Mutating a minibinder against an EAL domain protein

The target is an EAL domain-containing protein from Neisseriales, a putative phosphodiesterase specific for c-di-GMP. The binder is a helical protein of 65 residues.

Target sequence: MLANLILASYAPTAVRPPAPWCADLAAILAGPDLHAVFQPIVDFADARIVGYEGLIRGPSDSALHSPLNLFAAAEQCQQLLALERACRQVTLRRFAELRLQGALFLNISPQALLDPAFRPGETLGWMRAAGLSPEQVVIELTETRPVGDYALLREATAHYRDMGFRIALDDLGEGFSNLRLWSELRPDYVKLDKYFTQGIASDAAKQQFVRSIQAIAHATGARVIAEGIETADDLACLNGLGLGLGQGYHLGRPLAQPARALDEGVTAALAAFSPCHAAHPWP

Starting binder sequence: RKTHSEEAKEFIEKLEKDIDKLSIAELFKAFYELFFVLQKSKDKKLFKKVSKMFEKIAEAIAKKQ

This is the structural model for those sequences.
Amino acid sequence: MLANLILASYAPTAVRPPAPWCADLAAILAGPDLHAVFQPIVDFADARIVGYEGLIRGPSDSALHSPLNLFAAAEQCQQLLALERACRQVTLRRFAELRLQGALFLNISPQALLDPAFRPGETLGWMRAAGLSPEQVVIELTETRPVGDYALLREATAHYRDMGFRIALDDLGEGFSNLRLWSELRPDYVKLDKYFTQGIASDAAKQQFVRSIQAIAHATGARVIAEGIETADDLACLNGLGLGLGQGYHLGRPLAQPARALDEGVTAALAAFSPCHAAHPWP
Amino acid sequence: RKTHSEEAKEFIEKLEKDIDKLSIAELFKAFYELFFVLQKSKDKKLFKKVSKMFEKIAEAIAKKQ
């Protein structure tokens, strides 16, 4: 069964050179070469780290180091389910080994949640072995491909909520489909794409958009997490707009040994009330 | 021939008229489209109209929850 998939995946396509990725991927899946890094998620009011996003890396000396290439290889080689499963196991194990505190944001595709072969009991078993409860885990969903059955996805997420998991919707604003997911799923968190975060301190349109997203989130019981915070000015602006959560290089990089406390400069910036100023963009 | 500002104002007027009839998905779509109107516009009156429409869309979404 798996050998036939490997052989079929080795066949070159007509318009690109054969990728050696299927053999490399098979070696990665068979060995210990996946590793997790963690990026801090910060509560602005408390000026502290309240959790981490788990992010997967392949071997550092490989083209498959990057998650983009790793998942593209898995899709091409028809190993996407196996890779996603391995990623969850590695991330949960490493989070527990590091004794990281707070929530773990765990990336799971909508397709994986809907796959009949995907069973929450396996993930629960790994969590128990790692000493984690469902209440510590946030399922982070991104719709990179259209979901065929939103009602079924809604039922699946409701089931995981009943078990104690929380739901985050990733990459809000990358397309209309992510806004559709918000309307269908009633997530506990929505993650605001870096496009809206970066440069927000000087962009009145981004400020108004984020202000309104925050109002919708409040009305629907969700919290907004700003992604891609890379400057002190953007952090101060987001804080002044009333966002409570954020991540980005200014707050902490994704690392195998992530920060456990905020830098003093970041703490001071969160304590300061800075009005959010845009150059007046309208004549 | 219509300017982008005139097209945006017509869209906002139609949206304001129809807002209570729209599904949650349609309200989110309109919200996203209005952001791009806002980003491209240098018209202060249009900025204010879009900002008010954002508030109305948020209220409409909340009512339908």
């Amino acid at each position: 069964m798996l050998a036939n998939l490997i052989l079929a995946s080795y066949a070159p396509t007509a318009v690109r050179p054969p990728a050696p990725w299927c053999a490399d991927l098979a070696a990665i899946l068979a060995g210990p070469d996946l590793h997790a890094v963690f990026q801090p998620i910060v509560d602005f009011a408390d000026a502290r780290i309240v959790g981490y996003e788990g992010l997967i890396r392949g071997p550092s000396d490989s083209a498959l180091h990057s998650p983009l290439n790793l998942f593209a290889a898995a899709e091409q080689c028809q190993q996407l389910l196996a890779l996603e499963r391995a990623c969850r196991q590695v991330t949960l194990r490493r989070f527990a080994e590091l004794r990281l505190q707070g929530a773990l944001f765990l990336n799971i595709s909508p397709q994986a949640l809907l796959d009949p072969a995907f069973r929450p009991g396996e993930t629960l078993g790994w969590m128990r072995a790692a000493g984690l409860s469902p209440e510590q885990v946030v399922i982070e969903l991104t719709e990179t491909r259209p979901v065929g059955d939103y009602a079924l996805l809604r039922e699946a997420t409701a089931h995981y909520r009943d078990m104690g998991f929380r739901i985050a919707l990733d990459d809000l604003g990358e397309g209309f489909s992510n806004l559709r997911l918000w309307s269908e799923l009633r997530p506990d968190y929505v993650k605001l794409d870096k496009y809206f975060t970066q440069g927000i301190a000087s962009d009145a349109a981004k400020q108004q958009f984020v202000r309104s997203i925050q109002a919708i989130a409040h009305a629907t019981g969700a919290r907004v997490i700003a992604e891609g915070i890379e400057t002190a000015d953007d952090l101060a602006c987001l804080n002044g707009l009333g966002l409570g959560l954020g991540q980005g290089y200014h707050l902490g990089r994704p690392l195998a040994q992530p920060a456990r406390a905020l830098d003093e400069g970041v703490t001071a910036a969160l304590a300061a009330f800075s009005p959010c100023h845009a150059a007046h963009p309208w004549p | 021939r219509k300017t982008h500002s005139e097209e945006a104002k017509e869209f906002i007027e139609k949206l304001e008229k129809d807002i209570d009839k729209l599904s949650i998905a349609e309200l989110f779509k309109a919200f996203y489209e209005l952001f791009f109107v806002l980003q491209k516009s240098k018209d202060k009156k249009l900025f204010k109209k879009v900002s008010k429409m954002f508030e109305k869309i948020a209220e409409a979404i909340a009512k339908k929850q």

The site is largely helical. Target residues Leu179, Trp182, Tyr195, Phe196, Phe209, Ile213 and Ile216 give it a hydrophobic character, interrupted by polar groups such as Gln208 and Ser212. The binder meets it mainly with helices 2 and 3. Below, residues numbered up to 65 belong to the binder, and all higher numbers belong to the target.

All structures and binding effects described here are predicted by computation, not measured. Each trial mutates the incumbent, meaning the best design so far, and is compared with it.

Trial 1. The mutation p.Phe31Leu, in helix 2, is predicted to improve binding. The original ring lies against target residues Phe209, Ser212, Ile213 and Ile216, whereas leucine keeps only Phe209 and Ser212. Since the gain comes with less contact, a plausible inference is that a compact aliphatic side chain fits this space more comfortably than a rigid ring. The Leu31 design becomes the incumbent.

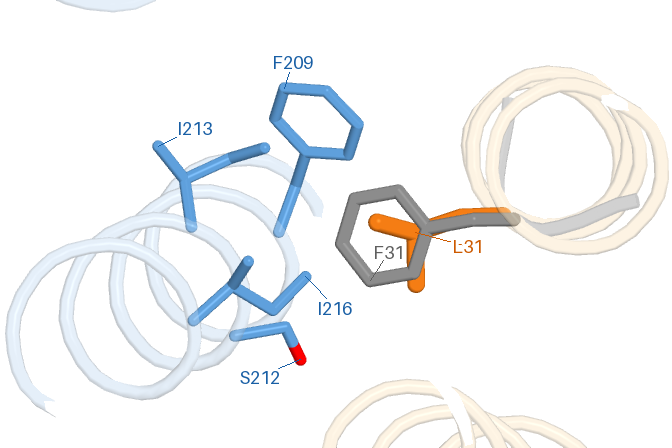
The p.Phe31Leu mutation beside Phe209, Ser212, Ile213 and Ile216, with the old side chain gray, the new one orange and target residues blue. In every panel, a dashed line is a polar contact in that particular model; the text counts only contacts that most of the models share.

Trial 2. With p.Phe54Met, in helix 3, predicted binding improves greatly. Phenylalanine and methionine both touch the target's Gln208 and Phe209, so the contacts alone do not explain the gain. Methionine is still hydrophobic but is slimmer and more flexible, which may let it follow the surface more closely. Met54 is carried forward.

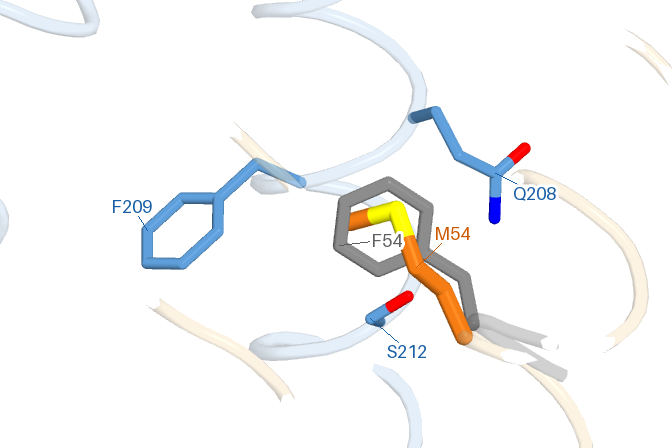
The p.Phe54Met mutation with target residues Gln208, Phe209 and Ser212.

Trial 3. Introducing p.Lys42Gln in the loop between helices 2 and 3 leaves predicted binding essentially unchanged. Lysine has no persistent contact with the target, while the glutamine variant forms a backbone hydrogen bond to Trp282. Binder residues Lys44 and Phe47 also come to touch that tryptophan. It lies at the very end of the target chain and may be too mobile to serve as an anchor. The incumbent stands.

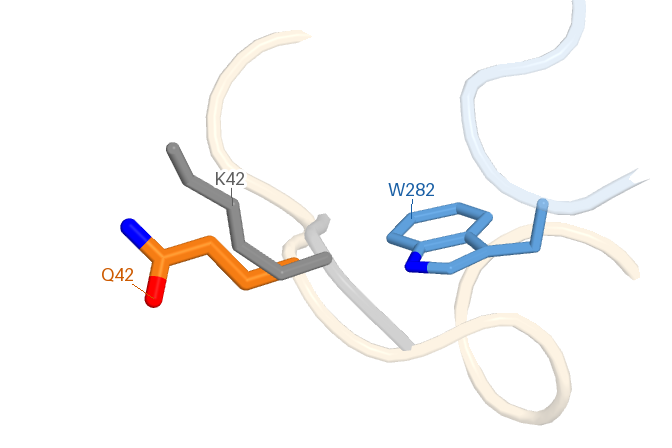
The p.Lys42Gln mutation with target residue Trp282.

Trial 4. Together, p.Ala62Ile in helix 3 and p.Gln65Trp at the binder's C terminus are predicted to improve binding. Ala62 only grazes the target's Ala219, whereas isoleucine rests against both Ile216 and Ala219. Trp65 retains glutamine's contact with Thr220 and its backbone hydrogen bond to Arg186, and adds packing against Trp182, Ser183 and Arg186. Both larger side chains probably bury more surface at this end of the site, though their shares cannot be separated. Both enter the incumbent.

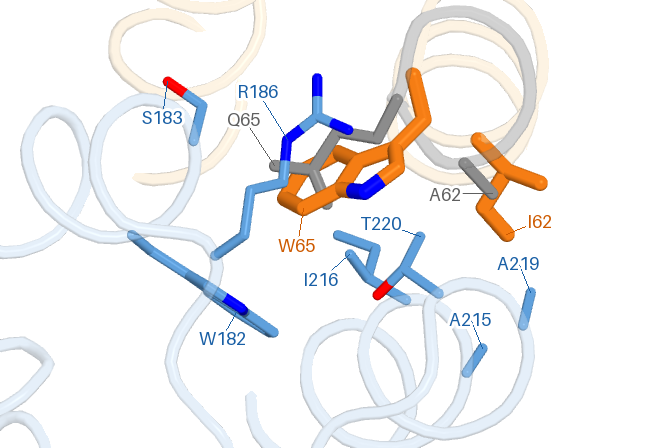
The p.Ala62Ile and p.Gln65Trp mutations with target residues including Trp182, Arg186, Ile216, Ala219 and Thr220.

Trial 5. Shortening the new isoleucine by p.Ile62Val has no appreciable effect on predicted binding. Valine still reaches the target's Ile216 and Ala219, so the extra carbon of isoleucine appears dispensable. Elsewhere, Leu31 loses touch with Phe209 without evident cost. Ile62 is retained.

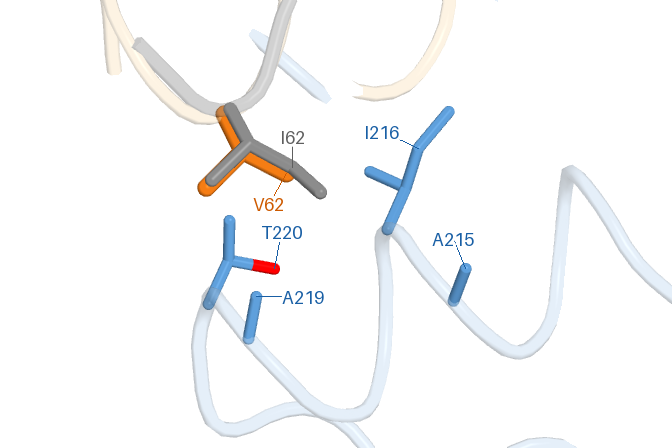
The p.Ile62Val mutation with target residues Ala215, Ile216, Ala219 and Thr220.

Trial 6. The helix 3 pair p.Phe47Tyr and p.Met54His is predicted to impair binding. Tyr47 keeps the target's Ala204 but exchanges Ala205 for Trp282. His54 preserves methionine's contacts with Gln208 and Phe209 and adds a hydrogen bond to Ser212, while Leu31 parts from Phe209 and Ser51 from Gln208. A rigid, polar ring at position 54 may fit poorly, in keeping with the preference for methionine over phenylalanine, but Tyr47 could also be responsible. Neither mutation is kept.

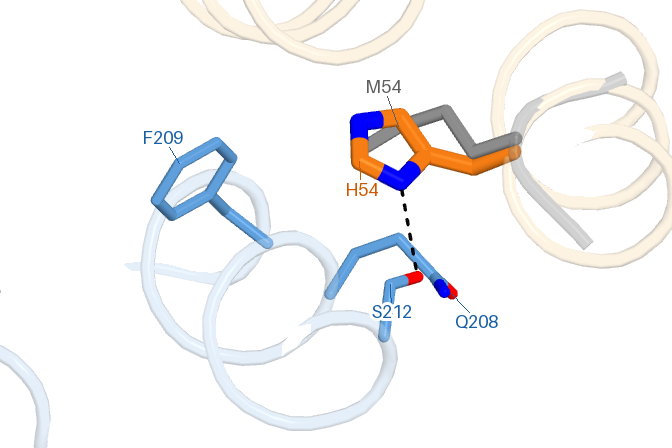
The p.Met54His mutation with target residues Gln208, Phe209 and Ser212.

Trial 7. A large impairment of binding is predicted for p.Phe28Val in helix 2 combined with p.Ser51Asn in helix 3. Phe28 spans the target's Leu179, Trp182 and Ile216, but valine reaches only Leu179. Asn51 touches Gln208 just as serine does. Binder Tyr32 gains contacts with Gly173 and Phe209, including a hydrogen bond to the glycine backbone, yet these do not compensate. Uncovering the hydrophobic patch beneath Phe28 is the likelier cause, although neither mutation is tested alone. The incumbent remains.

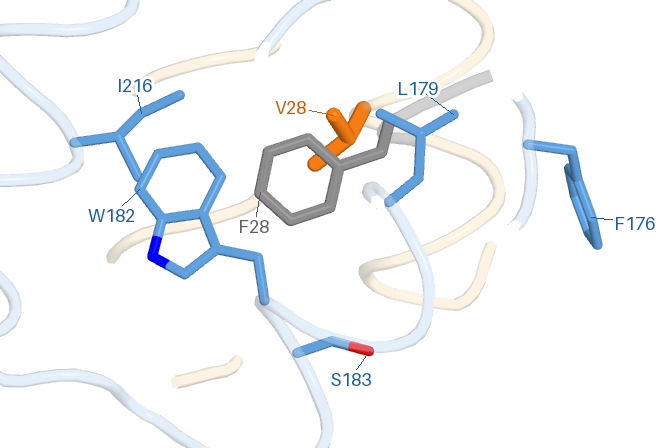
The p.Phe28Val mutation with target residues including Leu179, Trp182 and Ile216.

Trial 8. The helix 2 mutation p.Ala25Val is predicted to be neutral for binding. Alanine touches the target's Arg180, and valine extends to Phe176 as well, while Phe28 picks up Ser183. A little more hydrophobic contact at this edge of the site seems to be worth little. Ala25 stays.

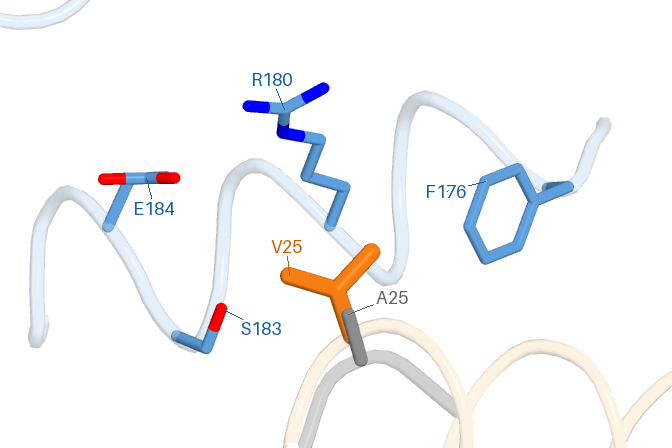
The p.Ala25Val mutation with target residues Phe176, Arg180, Ser183 and Glu184.

Trial 9. Enlarging a helix 2 ring through p.Phe35Trp makes no clear difference to predicted binding. Both side chains sit among the target's Tyr195, Phe196, Ala205, Lys206 and Phe209. Phe28 gains Ser183, while Leu31 loses Phe209 and Gln39 loses Ala205. This aromatic pocket apparently accommodates an indole without rewarding the added bulk. The incumbent keeps Phe35.

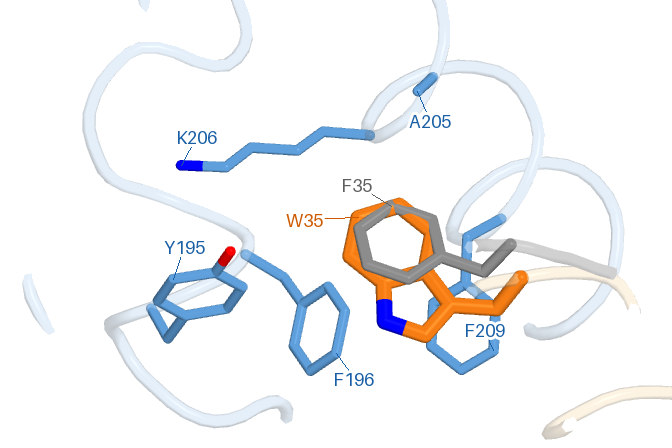
The p.Phe35Trp mutation with target residues Tyr195, Phe196, Ala205, Lys206 and Phe209.

Trial 10. Predicted binding holds steady with p.Ile62Met. Methionine covers the target's Ile216 and Ala219, as isoleucine and valine do. The similar behavior of all three suggests that this spot accepts hydrophobic side chains with little regard to length or branching. The mutation is not adopted.

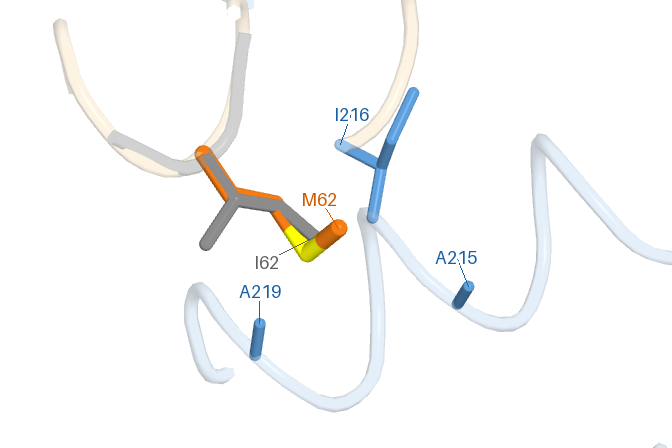
The p.Ile62Met mutation with target residues Ala215, Ile216 and Ala219.

Trial 11. Combining p.Lys29Tyr and p.Gln39Leu, both in helix 2, is predicted neither to improve nor to impair binding. Tyr29 lies against the target's Phe176, as lysine does. Leu39 keeps Ala205 but cannot make glutamine's hydrogen bond to Tyr195, and Phe28 again picks up Ser183. Unless the two mutations offset each other, that hydrogen bond contributes little, perhaps because water can satisfy the same groups. The incumbent is unchanged.

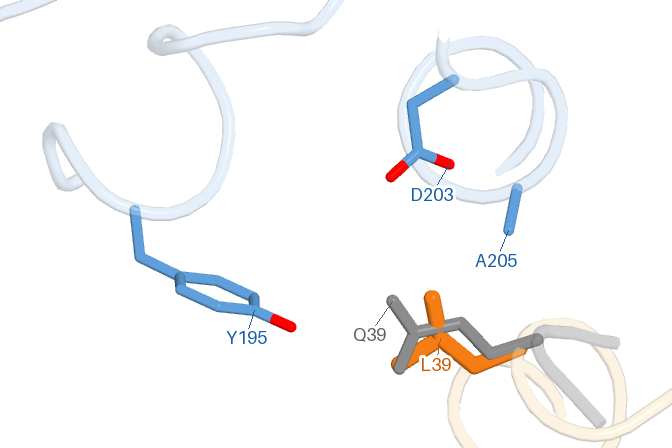
The p.Gln39Leu mutation with target residues Tyr195, Asp203 and Ala205.

Trial 12. When p.Leu31Tyr accompanies p.Phe35Val, predicted binding is severely impaired. Tyr31 keeps leucine's partners and adds hydrogen bonds to the target's Ser212 and the backbone of Phe209. Val35 still touches Phe196 and Phe209 but gives up Tyr195, Ala205 and Lys206, and Met54 also loses Phe209. The pair probably crowds position 31 while leaving the neighboring pocket underfilled, and either defect could dominate. Both mutations are discarded.

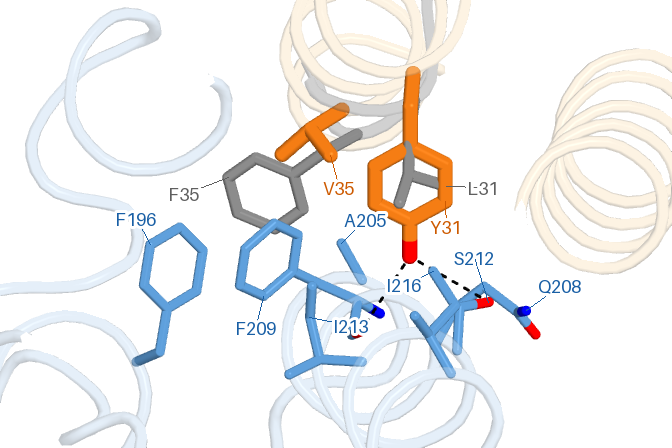
The p.Leu31Tyr and p.Phe35Val mutations with target residues including Phe196, Ala205, Phe209 and Ser212.

Trial 13. The helix 2 mutations p.Leu31Trp and p.Leu38Met are together predicted to impair binding. Trp31 adds the target's Leu179 and Ile213 to leucine's contacts and forms a hydrogen bond with Ser212. Met38 preserves the contacts with Ala205 and Gln208. Tyr32 and Ser51 gain hydrogen bonds to the Gly173 backbone and Gln208, respectively, but Phe35 loses Lys206, Gln39 loses Ala205 and Met54 loses Phe209. A bulky ring at position 31 may displace its neighbors, which would fit the phenylalanine and tyrosine results, though Met38 cannot be excluded as a cause. The incumbent stands.

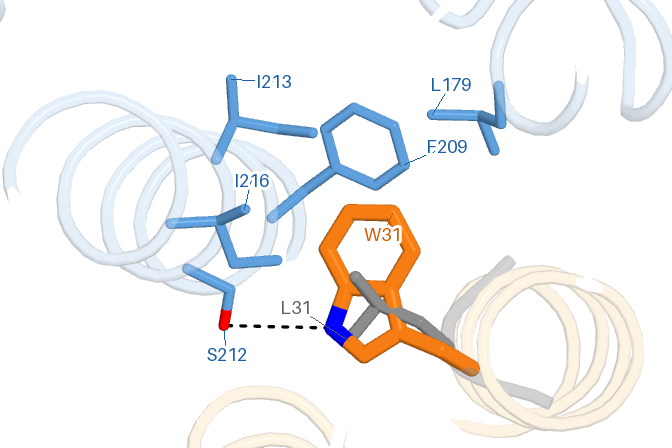
The p.Leu31Trp mutation with target residues Leu179, Phe209, Ser212, Ile213 and Ile216.

Trial 14. Little change in binding is predicted for p.Phe35Tyr with p.Gln39Ala. Tyr35 retains all of phenylalanine's partners and forms a hydrogen bond to the target's Tyr195. Ala39 loses glutamine's bond to that same residue and only brushes Ala205, while Phe28 gains Ser183. One hydrogen bond may replace the other, or, as the Leu39 variant suggests, neither may matter much. Phe35 and Gln39 remain.

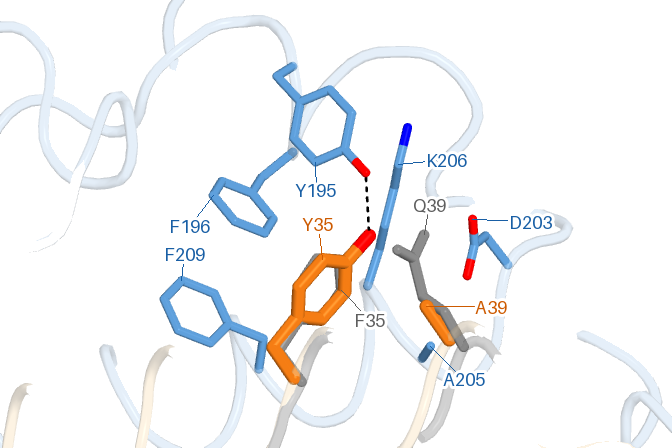
The p.Phe35Tyr and p.Gln39Ala mutations with target residues including Tyr195, Phe196, Ala205 and Phe209.

Trial 15. In helix 3, p.Ser51Thr plus p.Ala58Thr leaves predicted binding about level with the incumbent. Thr51 maintains the contact with the target's Gln208. Thr58 keeps alanine's contacts with Ser212 and Ile216 and adds a hydrogen bond to Ser212, while Phe47 loses Ala205. The new bond may merely repay the cost of removing water from the hydroxyl groups. Neither threonine is carried forward.

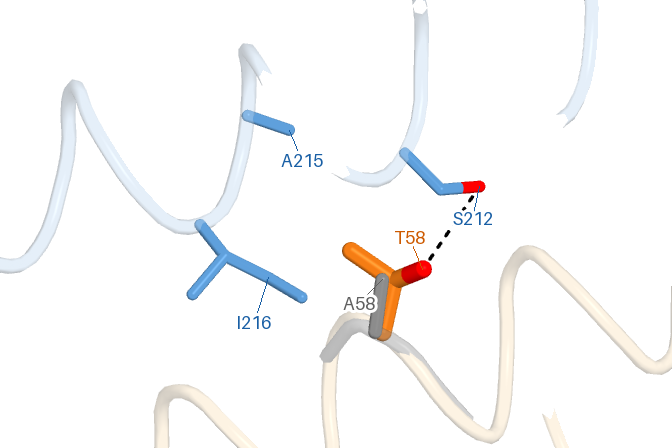
The p.Ala58Thr mutation with target residues Ser212, Ala215 and Ile216.

Trial 16. The helix 2 mutation p.Ile24Leu produces no meaningful shift in predicted binding. Isoleucine scarcely reaches the target's Ser183, whereas leucine settles against it. Phe28 also gains Ser183, and Leu31 loses Phe209. A small polar residue presumably offers leucine little hydrophobic surface to bury. Ile24 is retained.

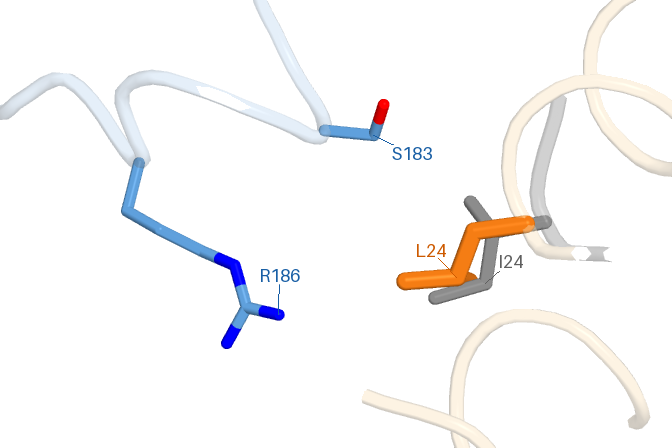
The p.Ile24Leu mutation with target residues Ser183 and Arg186.

The best design overall is the incumbent established in trial 4, carrying p.Phe31Leu, p.Phe54Met, p.Ala62Ile and p.Gln65Trp. It is predicted to bind far better than the starting design, and its interface is modelled with confidence.

Final binder sequence: RKTHSEEAKEFIEKLEKDIDKLSIAELFKALYELFFVLQKSKDKKLFKKVSKMMEKIAEAIIKKW

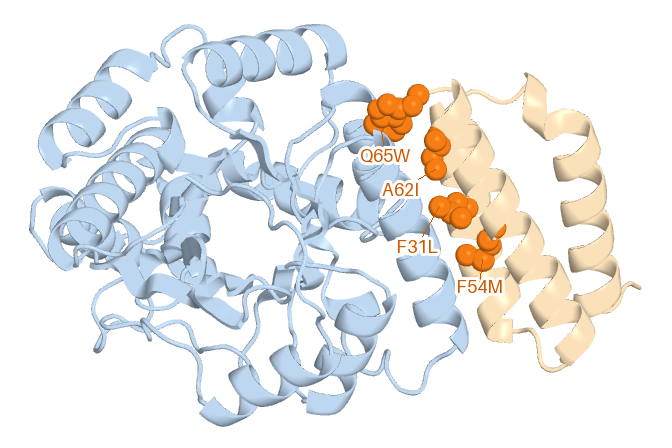
The final complex, with the target pale blue, the binder pale orange and the side chains that differ from the start shown as orange spheres.

For this target, the predictions favor well-fitted hydrophobic side chains. The clearest preferences surround the target's Phe209, where leucine at binder position 31 and methionine at position 54 each outperform phenylalanine. On either side of position 31, aromatic rings appear to carry the interface: Phe28 covers Leu179, Trp182 and Ile216, and position 35 fills the pocket beside Tyr195 and Phe196, where phenylalanine, tyrosine and tryptophan all serve. At the C terminus, the favored combination is Trp65 against Trp182 and Arg186, with isoleucine, valine or methionine at position 62 over Ile216 and Ala219. Positions 24, 25, 29, 39, 42 and 58 tolerate the substitutions tried.

The predictions argue against rings at positions 31 and 54 and against shrinking positions 28 or 35 to valine, although the evidence on valine and on rings other than phenylalanine comes only from paired mutations. They also give no reason to trade fit for extra hydrogen bonds, since no variant that adds one to the target's Ser212, Tyr195 or Trp282 is predicted to improve binding.